The binder covers a patch of helix and adjoining loops on a bacterial rhodanese domain-containing protein, a surface where leucines, a phenylalanine and a threonine lie beside positively charged lysines.

Target sequence: MSNLEQLAYYQKKLSFEADSWDLYLALNAGENIVVVDGRSEEAYQREHIPGAINLPHKALCFNNTAELDKSKVYICYCDGIGCNGSTKTAMKLLTLGFQVKELIGGLDWWKRDGYATEGHQGRDGTPVSCGC

The starting minibinder, 80 residues long: SHLSREEEARLGRQRAAVVKYMVEQVVPRGPPERYVEGFERLIAEVDRAIAEGDDLGTRETLMDILMLIDEAEDEIAAAQ

Computed backbone of the complex, before any changes:
């Protein structure tokens, strides 16, 4: 891989990914985004990022995305670094014609950074305006 | 048709990337033959949809390929 190819990779990485701080700022600013939880329904119900919708990547289809607004940016997450579910969710949403990014570190880093969560085991933390 | 020339090129590149992953990363791991047969049918279908400028059919068939990849990978993992 040439130095130019490697530089281009890092530039794309910066543009296609968001970290927890980026997401917190975007949610509180009311940016035109939707947070997508690519995990199972059970994991989502247990605990998720405030305002996130659940689209398990194995269940994604035209029917369950037909009413989603394509002008928004869909920021996809999974449990954390070892989980490829967010990447698969992002690839499928992109194929369906949506704009996407991945949330680096997923729910694990969101919680590690001290932000609030929702769900049956949701916790208090730095509050976000879920735009919800 | 339903696609602009730029949209056809983007979907064509997506098709090429998905097929490349399947051929290089999935098929060599030895999924059951029904998956190989399914990939062959879906590749022919997506290529026809692209050639006809059928946006919806192209996107639907690409999704079918991605879902079949997931099923094949799950079956390969379950056999480990």
């Amino acid at each position: 891989m040439s130095n130019l190819e490697q530089l281009a990779y890092y530039q794309k990485k910066l543009s296609f990914e968001a970290d927890s701080w980026d997401l917190y700022l975007a949610l509180n600013a009311g940016e035109n985004i939707v947070v997508v939880d690519g995990r199972s329904e059970e994991a989502y119900q247990r605990e998720h990022i405030p305002g996130a919708i659940n689209l398990p990547h194995k269940a994604l289809c035209f029917n369950n995305t037909a009413e989603l607004d394509k002008s928004k940016v869909y920021i996809c997450y999974c449990d954390g670094i070892g989980c490829n579910g967010s990447t698969k969710t992002a690839m499928k949403l992109l194929t369906l014609g949506f704009q996407v990014k991945e949330l680096i570190g997923g729910l694990d880093w969101w919680k590690r950074d001290g932000y609030a969560t929702e769900g049956h085991q949701g916790r208090d933390g730095t509050p976000v305006s879920c735009g919800c | 048709s339903h696609l602009s020339r730029e949209e056809e090129a983007r979907l064509g590149r997506q098709r090429a990337a998905v097929v490349k992953y399947m051929v290089e990363q999935v098929v060599p791991r030895g999924p059951p033959e029904r998956y190989v047969e399914g990939f062959e049918r879906l590749i022919a279908e997506v290529d026809r949809a692209i050639a006809e400028g059928d946006d919806l059919g192209t996107r639907e068939t690409l999704m079918d390929i991605l879902m079949l990849i997931d099923e094949a990978e799950d079956e390969i993992a379950a056999a480990q």

All structures and outcomes here are computational predictions about the interface, not measurements.

The binder meets the target through helix 3. Its L56 rests against target F62, its M63 nestles among target L60, K92, T95 and L96, and its acidic D70, E73 and D74 pair with target lysines. Each step alters the incumbent, the best design so far, and substitutions carry forward only when the variant replaces it.

Q: Does R59W+L66E damage predicted binding to the target?

A: It does; binding suffers badly. In helix 3, R59 hydrogen-bonds to the backbone of target T95, and L66 lies against target K92 and T95. The variant cannot be placed reliably. Losing arginine's bond or putting a charge in a packed position could each be responsible.

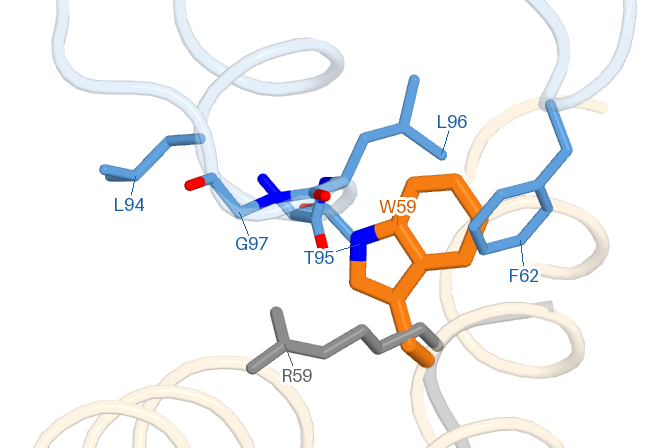
R59W overlaid on the starting pose, with the old side chain gray, the new one orange and target residues, including F62, T95 and L96, blue. Here and below, any dashes link polar atoms that lie close in one sampled model; the description keeps to bonds found in a majority of the models.

Q: Does L56Y+L66M compromise modelled binding?

A: It doesn't; it strengthens it, and this becomes the incumbent. Y56 keeps leucine's contact with target F62, now between aromatic side chains. M66 retains target K92 and T95 and also reaches M91. Either substitution could supply the gain.

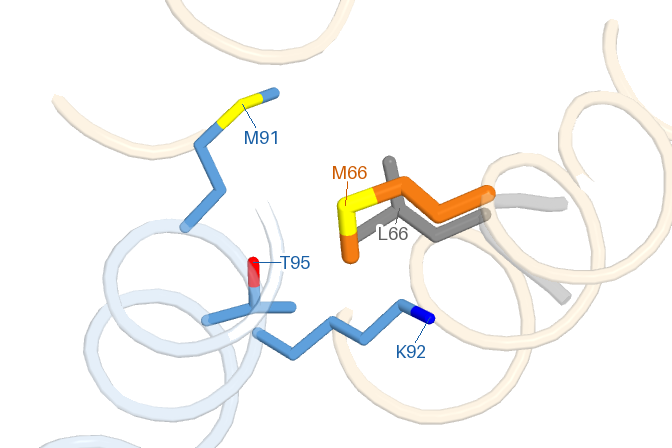
L66M beside target M91, K92 and T95.

Q: Does M66L+M67H raise predicted binding?

A: It does, so the incumbent now carries L56Y+M67H. The restored L66 touches target M91 and K92 but gives up T95. H67 keeps methionine's contacts with target K58 and K92, and trades packing against target L60 for a hydrogen bond to its backbone. That bond is a plausible benefit, though this step does not isolate it.

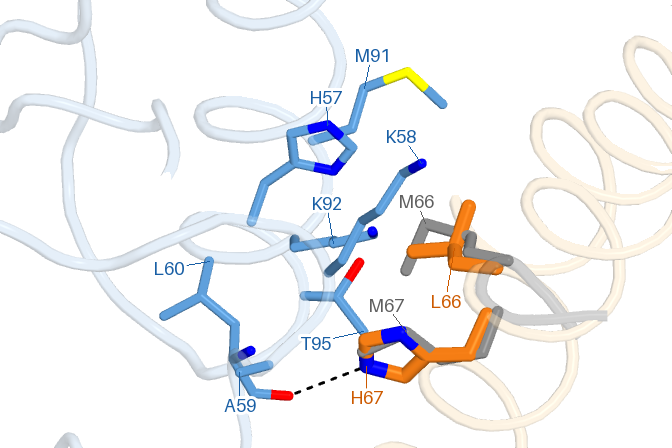
M66L+M67H with target K58, L60, M91, K92 and T95.

Q: Would E60N+D70R be expected to strengthen the binder's grip?

A: No, it weakens the grip greatly, leaving no dependable pose. Binder E60 only grazes target F62, whereas D70 forms salt bridges with target K88 and K92. An arginine facing those lysines would probably repel them, making D70R the likelier cause.

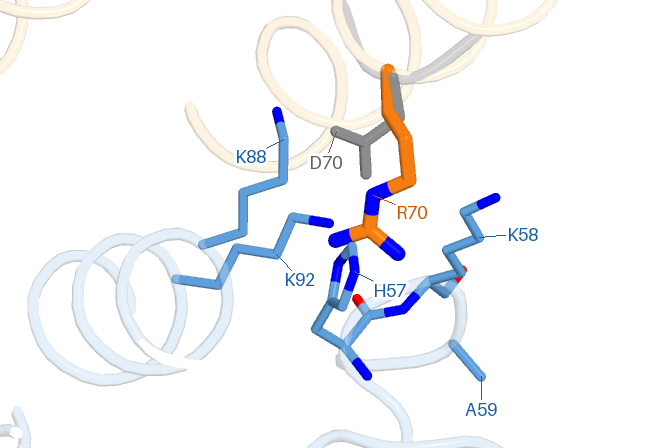
D70R overlaid on the incumbent's pose, near target K58, K88 and K92.

Q: Is this binder improved by R59S?

A: It appears not; predicted binding worsens sharply. R59 lies against target F62 and bonds to the T95 backbone, while serine merely brushes target T95 and L96. New hydrogen bonds from binder R10 and E60 to the target backbone do not compensate. Serine seems too short for this position.

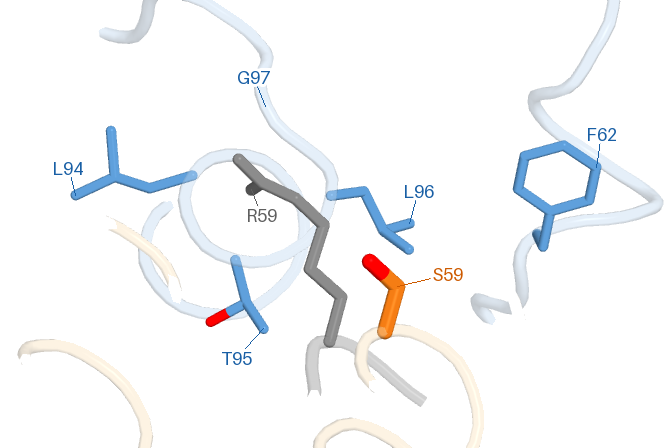
R59S near target F62, T95 and L96.

Q: Does Q14M+R59Y damage computed binding?

A: It doesn't; binding is about stable, and the incumbent stays. Binder position 14, in helix 1, skims target T95 either way. Y59 loses the bond to T95 but covers target F62 and L96. Meanwhile, binder R10 gains hydrogen bonds to the backbone of target L94 and T95, and Y56 bonds to target N63. Together these may offset the loss.

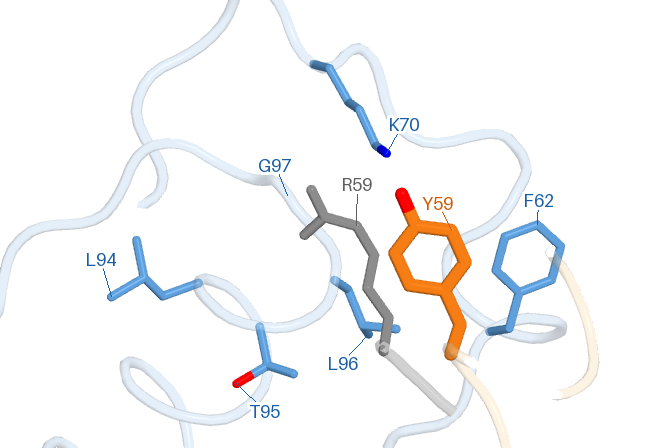
R59Y among target F62, L94, T95 and L96.

Q: Does H67N compromise predicted binding?

A: Yes, severely. Asparagine hydrogen-bonds to target K92, but loses histidine's packing against target K58 and K92 and its bond to the L60 backbone. Polarity alone appears insufficient; the ring probably supplies both fit and reach.

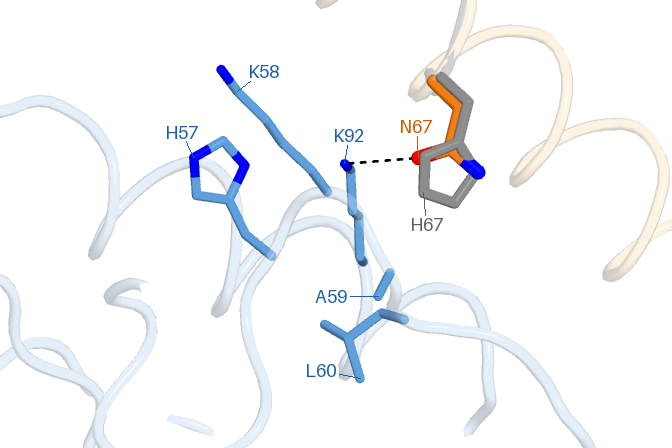
H67N beside target K58, L60 and K92.

Q: Does E60R raise modelled binding?

A: It doesn't; binding is essentially flat, and the substitution is dropped. Glutamate and arginine alike make only glancing contact with target F62, which suggests that charge matters little at this edge of helix 3.

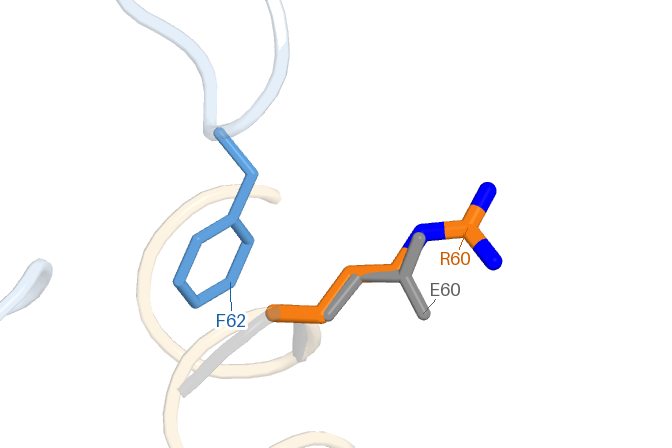
E60R next to target F62.

Q: Would H67L+E73K strengthen how the binder grips the target?

A: No, the predicted grip is far weaker, and the binder's placement becomes uncertain. Leucine's side chain cannot reproduce the H67 hydrogen bond to target L60, and lysine replaces the E73 salt bridge to target K88 with a like charge. Both may contribute.

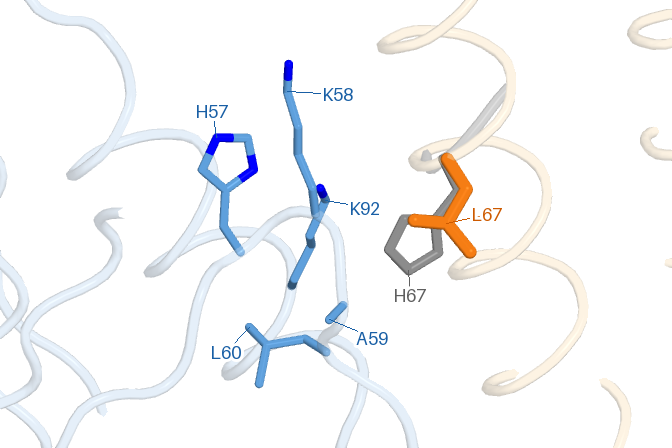
H67L overlaid on the incumbent's pose, by target K58, L60 and K92.

Q: Is the binder improved by M63Y?

A: It appears not; computed binding is much worse, with no trustworthy pose. M63 sits mid-interface, surrounded by target L60, K92, T95 and L96. A space that suits flexible methionine probably cannot accept a broad, rigid ring with a polar tip.

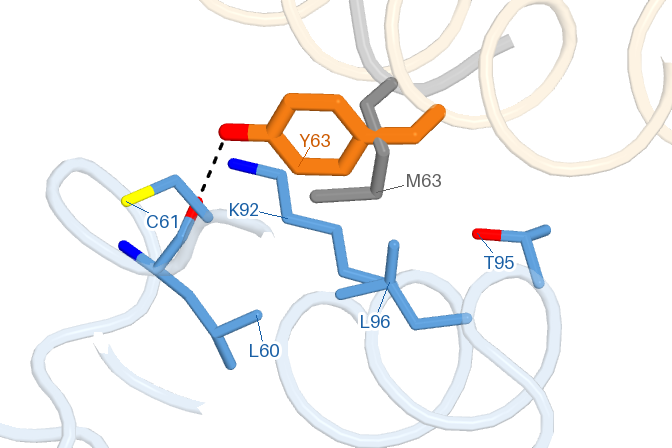
M63Y amid target L60, K92, T95 and L96.

Q: Does Q14F+I69Y damage predicted binding?

A: It does; binding suffers. In helix 1, F14 settles against target L94, where glutamine only skimmed T95. In helix 3, Y69 loses isoleucine's faint contact with target K88, while neighbouring D70 gains a hydrogen bond to target H57. These contacts do not explain the decline.

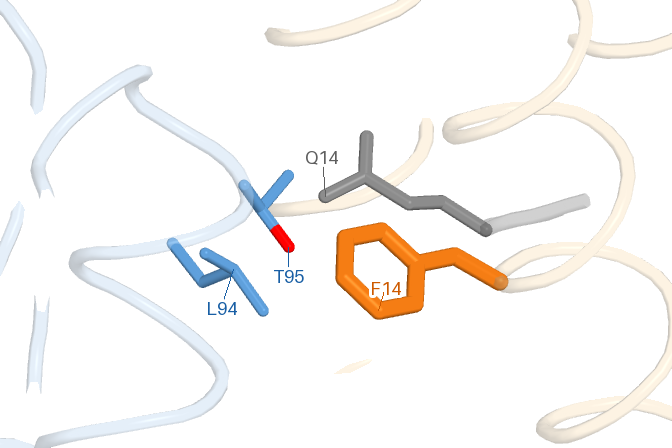
Q14F near target L94 and T95.

Q: Does R59M+E60D compromise modelled binding?

A: Yes, binding is compromised. M59 leans on target L96 but lacks arginine's contact with F62 and bond to the T95 backbone. Binder D60, like glutamate, scarcely meets target F62. The losses at position 59 are therefore the more plausible explanation.

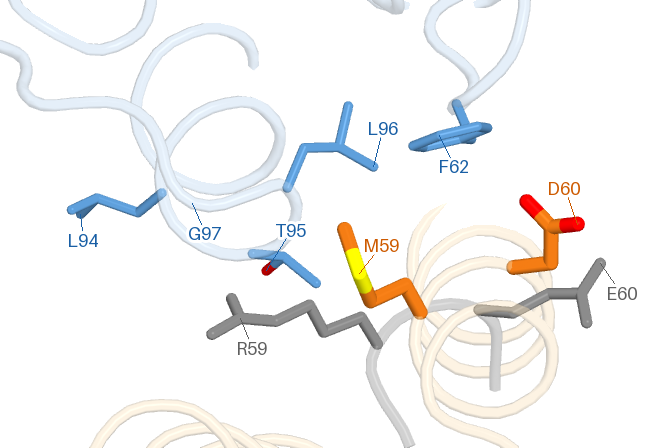
R59M+E60D with target F62, T95 and L96.

Q: Does R59Y+D74H raise predicted binding?

A: It doesn't; it lowers it greatly, despite added contacts from binder Y56, E60 and L66. Y59 again covers target F62 and L96 without bonding to T95, and H74 loses aspartate's salt bridge to target K58. Since R59Y is tolerated alongside Q14M, suspicion falls on the missing acid.

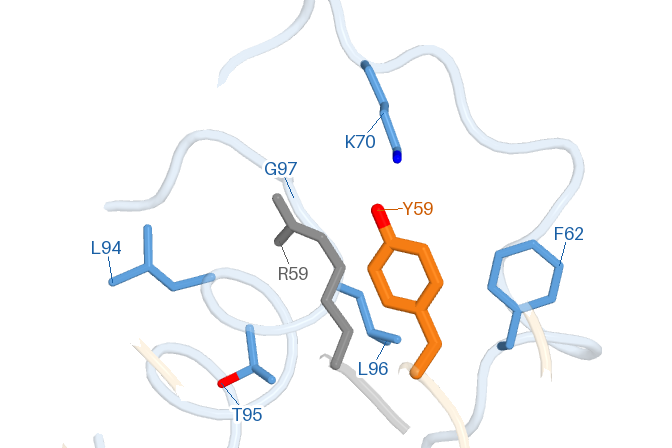
R59Y beside target F62, T95 and L96.

Q: Would E60W+E73D tighten the modelled grip?

A: No, it weakens it. Binder W60 presses against target F62, which glutamate hardly reaches, and D73 preserves the salt bridge to target K88. A shorter acid might pair less comfortably, but the contacts offer no clear cause.

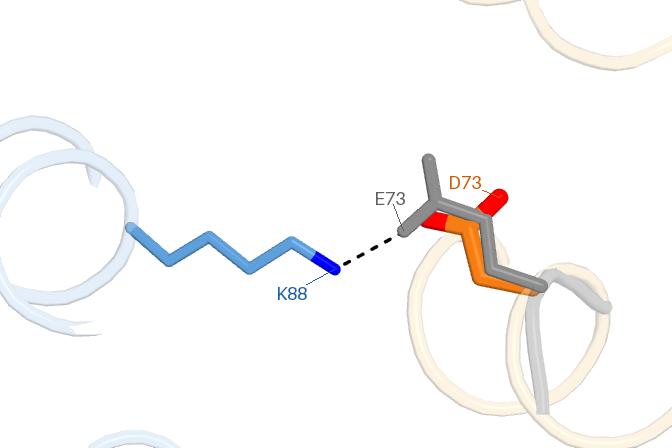
E73D facing target K88.

Q: Is the binder improved by Y56R+E73V?

A: It appears not; predicted binding falls steeply, and no reliable pose emerges. The substitutions remove both the aromatic partner of target F62 and the acid paired with target K88, possibly loosening both ends of the binding helix.

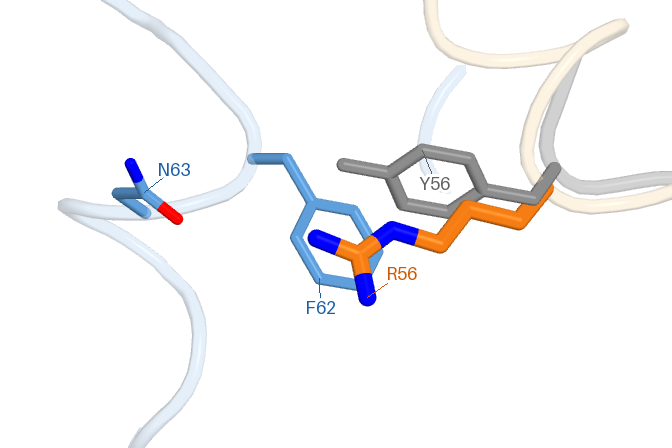
Y56R overlaid on the incumbent's pose, near target F62 and N63.

Q: Does R15I damage computed binding?

A: It doesn't; binding improves, and R15I joins the incumbent. In helix 1, arginine makes no lasting target contact, whereas isoleucine rests on target T95. Binder R59 also gains packing against T95, while binder L62 loses it. A branched, nonpolar side chain plausibly suits the threonine's methyl group.

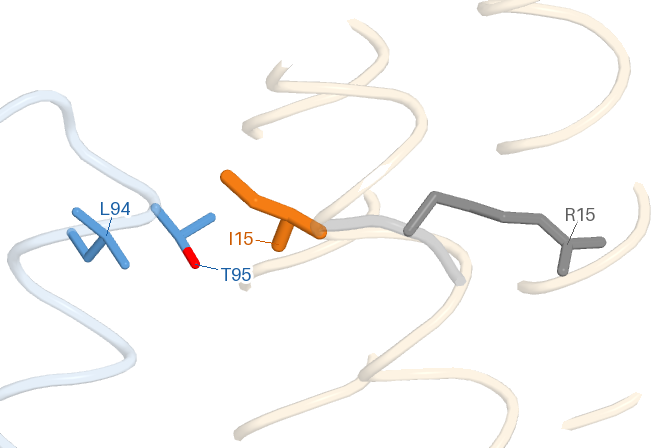
R15I beside target L94 and T95.

Q: Does I15N+E60Y compromise predicted binding?

A: Yes, heavily. N15 retains little of isoleucine's contact with target T95. Binder Y60 goes beyond glutamate's light touch, lying against target F62 and L96 and hydrogen-bonding to T65. However, binder R59 exchanges its F62 contact and T95 bond for contacts with target L96, nearing the like charge of target K70, and binder M63 also loses T95. The weakened hold around T95 may explain the drop, and either substitution could contribute.

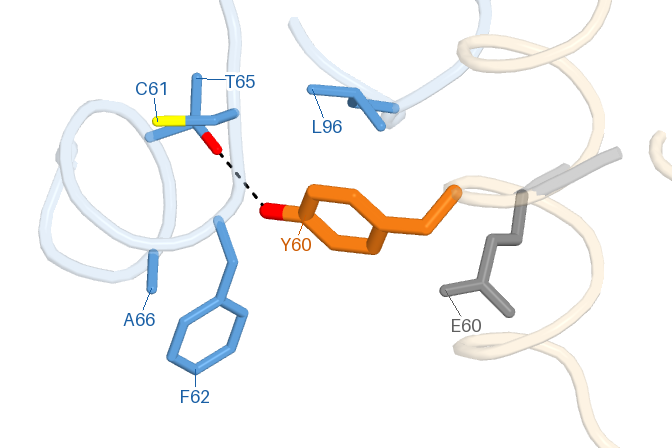
E60Y near target F62, T65 and L96.

The best design carries R15I+L56Y+M67H, has a confidently modelled interface, and is predicted to bind far better than the start.

Its sequence: SHLSREEEARLGRQIAAVVKYMVEQVVPRGPPERYVEGFERLIAEVDRAIAEGDDYGTRETLMDILHLIDEAEDEIAAAQ

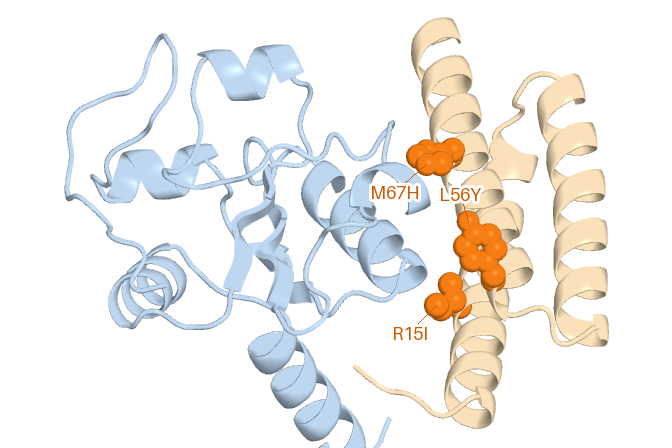
The whole final complex, with the target pale blue, the binder pale orange and the side chains of R15I+L56Y+M67H as orange spheres.

The predictions favor a binder whose helix 3 combines a snug centre with an acidic end. At the centre, they favor flexible, nonpolar M63, with L66 against target K92 and a histidine at 67 that both packs and bonds to the target's loop backbone. At the acidic end, binder D70, E73 and D74 complement the target lysines K58, K88 and K92.

Around target F62 and T95, the favored binder has an aromatic residue at 56, a nonpolar one at 15, and at 59 a large side chain that reaches F62: arginine, or perhaps tyrosine. Binder position 60 tolerates a charge reversal, but neither variant with a large ring there fares well. The predictions argue against serine at 59, tyrosine at 63 and asparagine at 67 and, less directly, against a charge at 66 or removing the acids that face the target's lysines.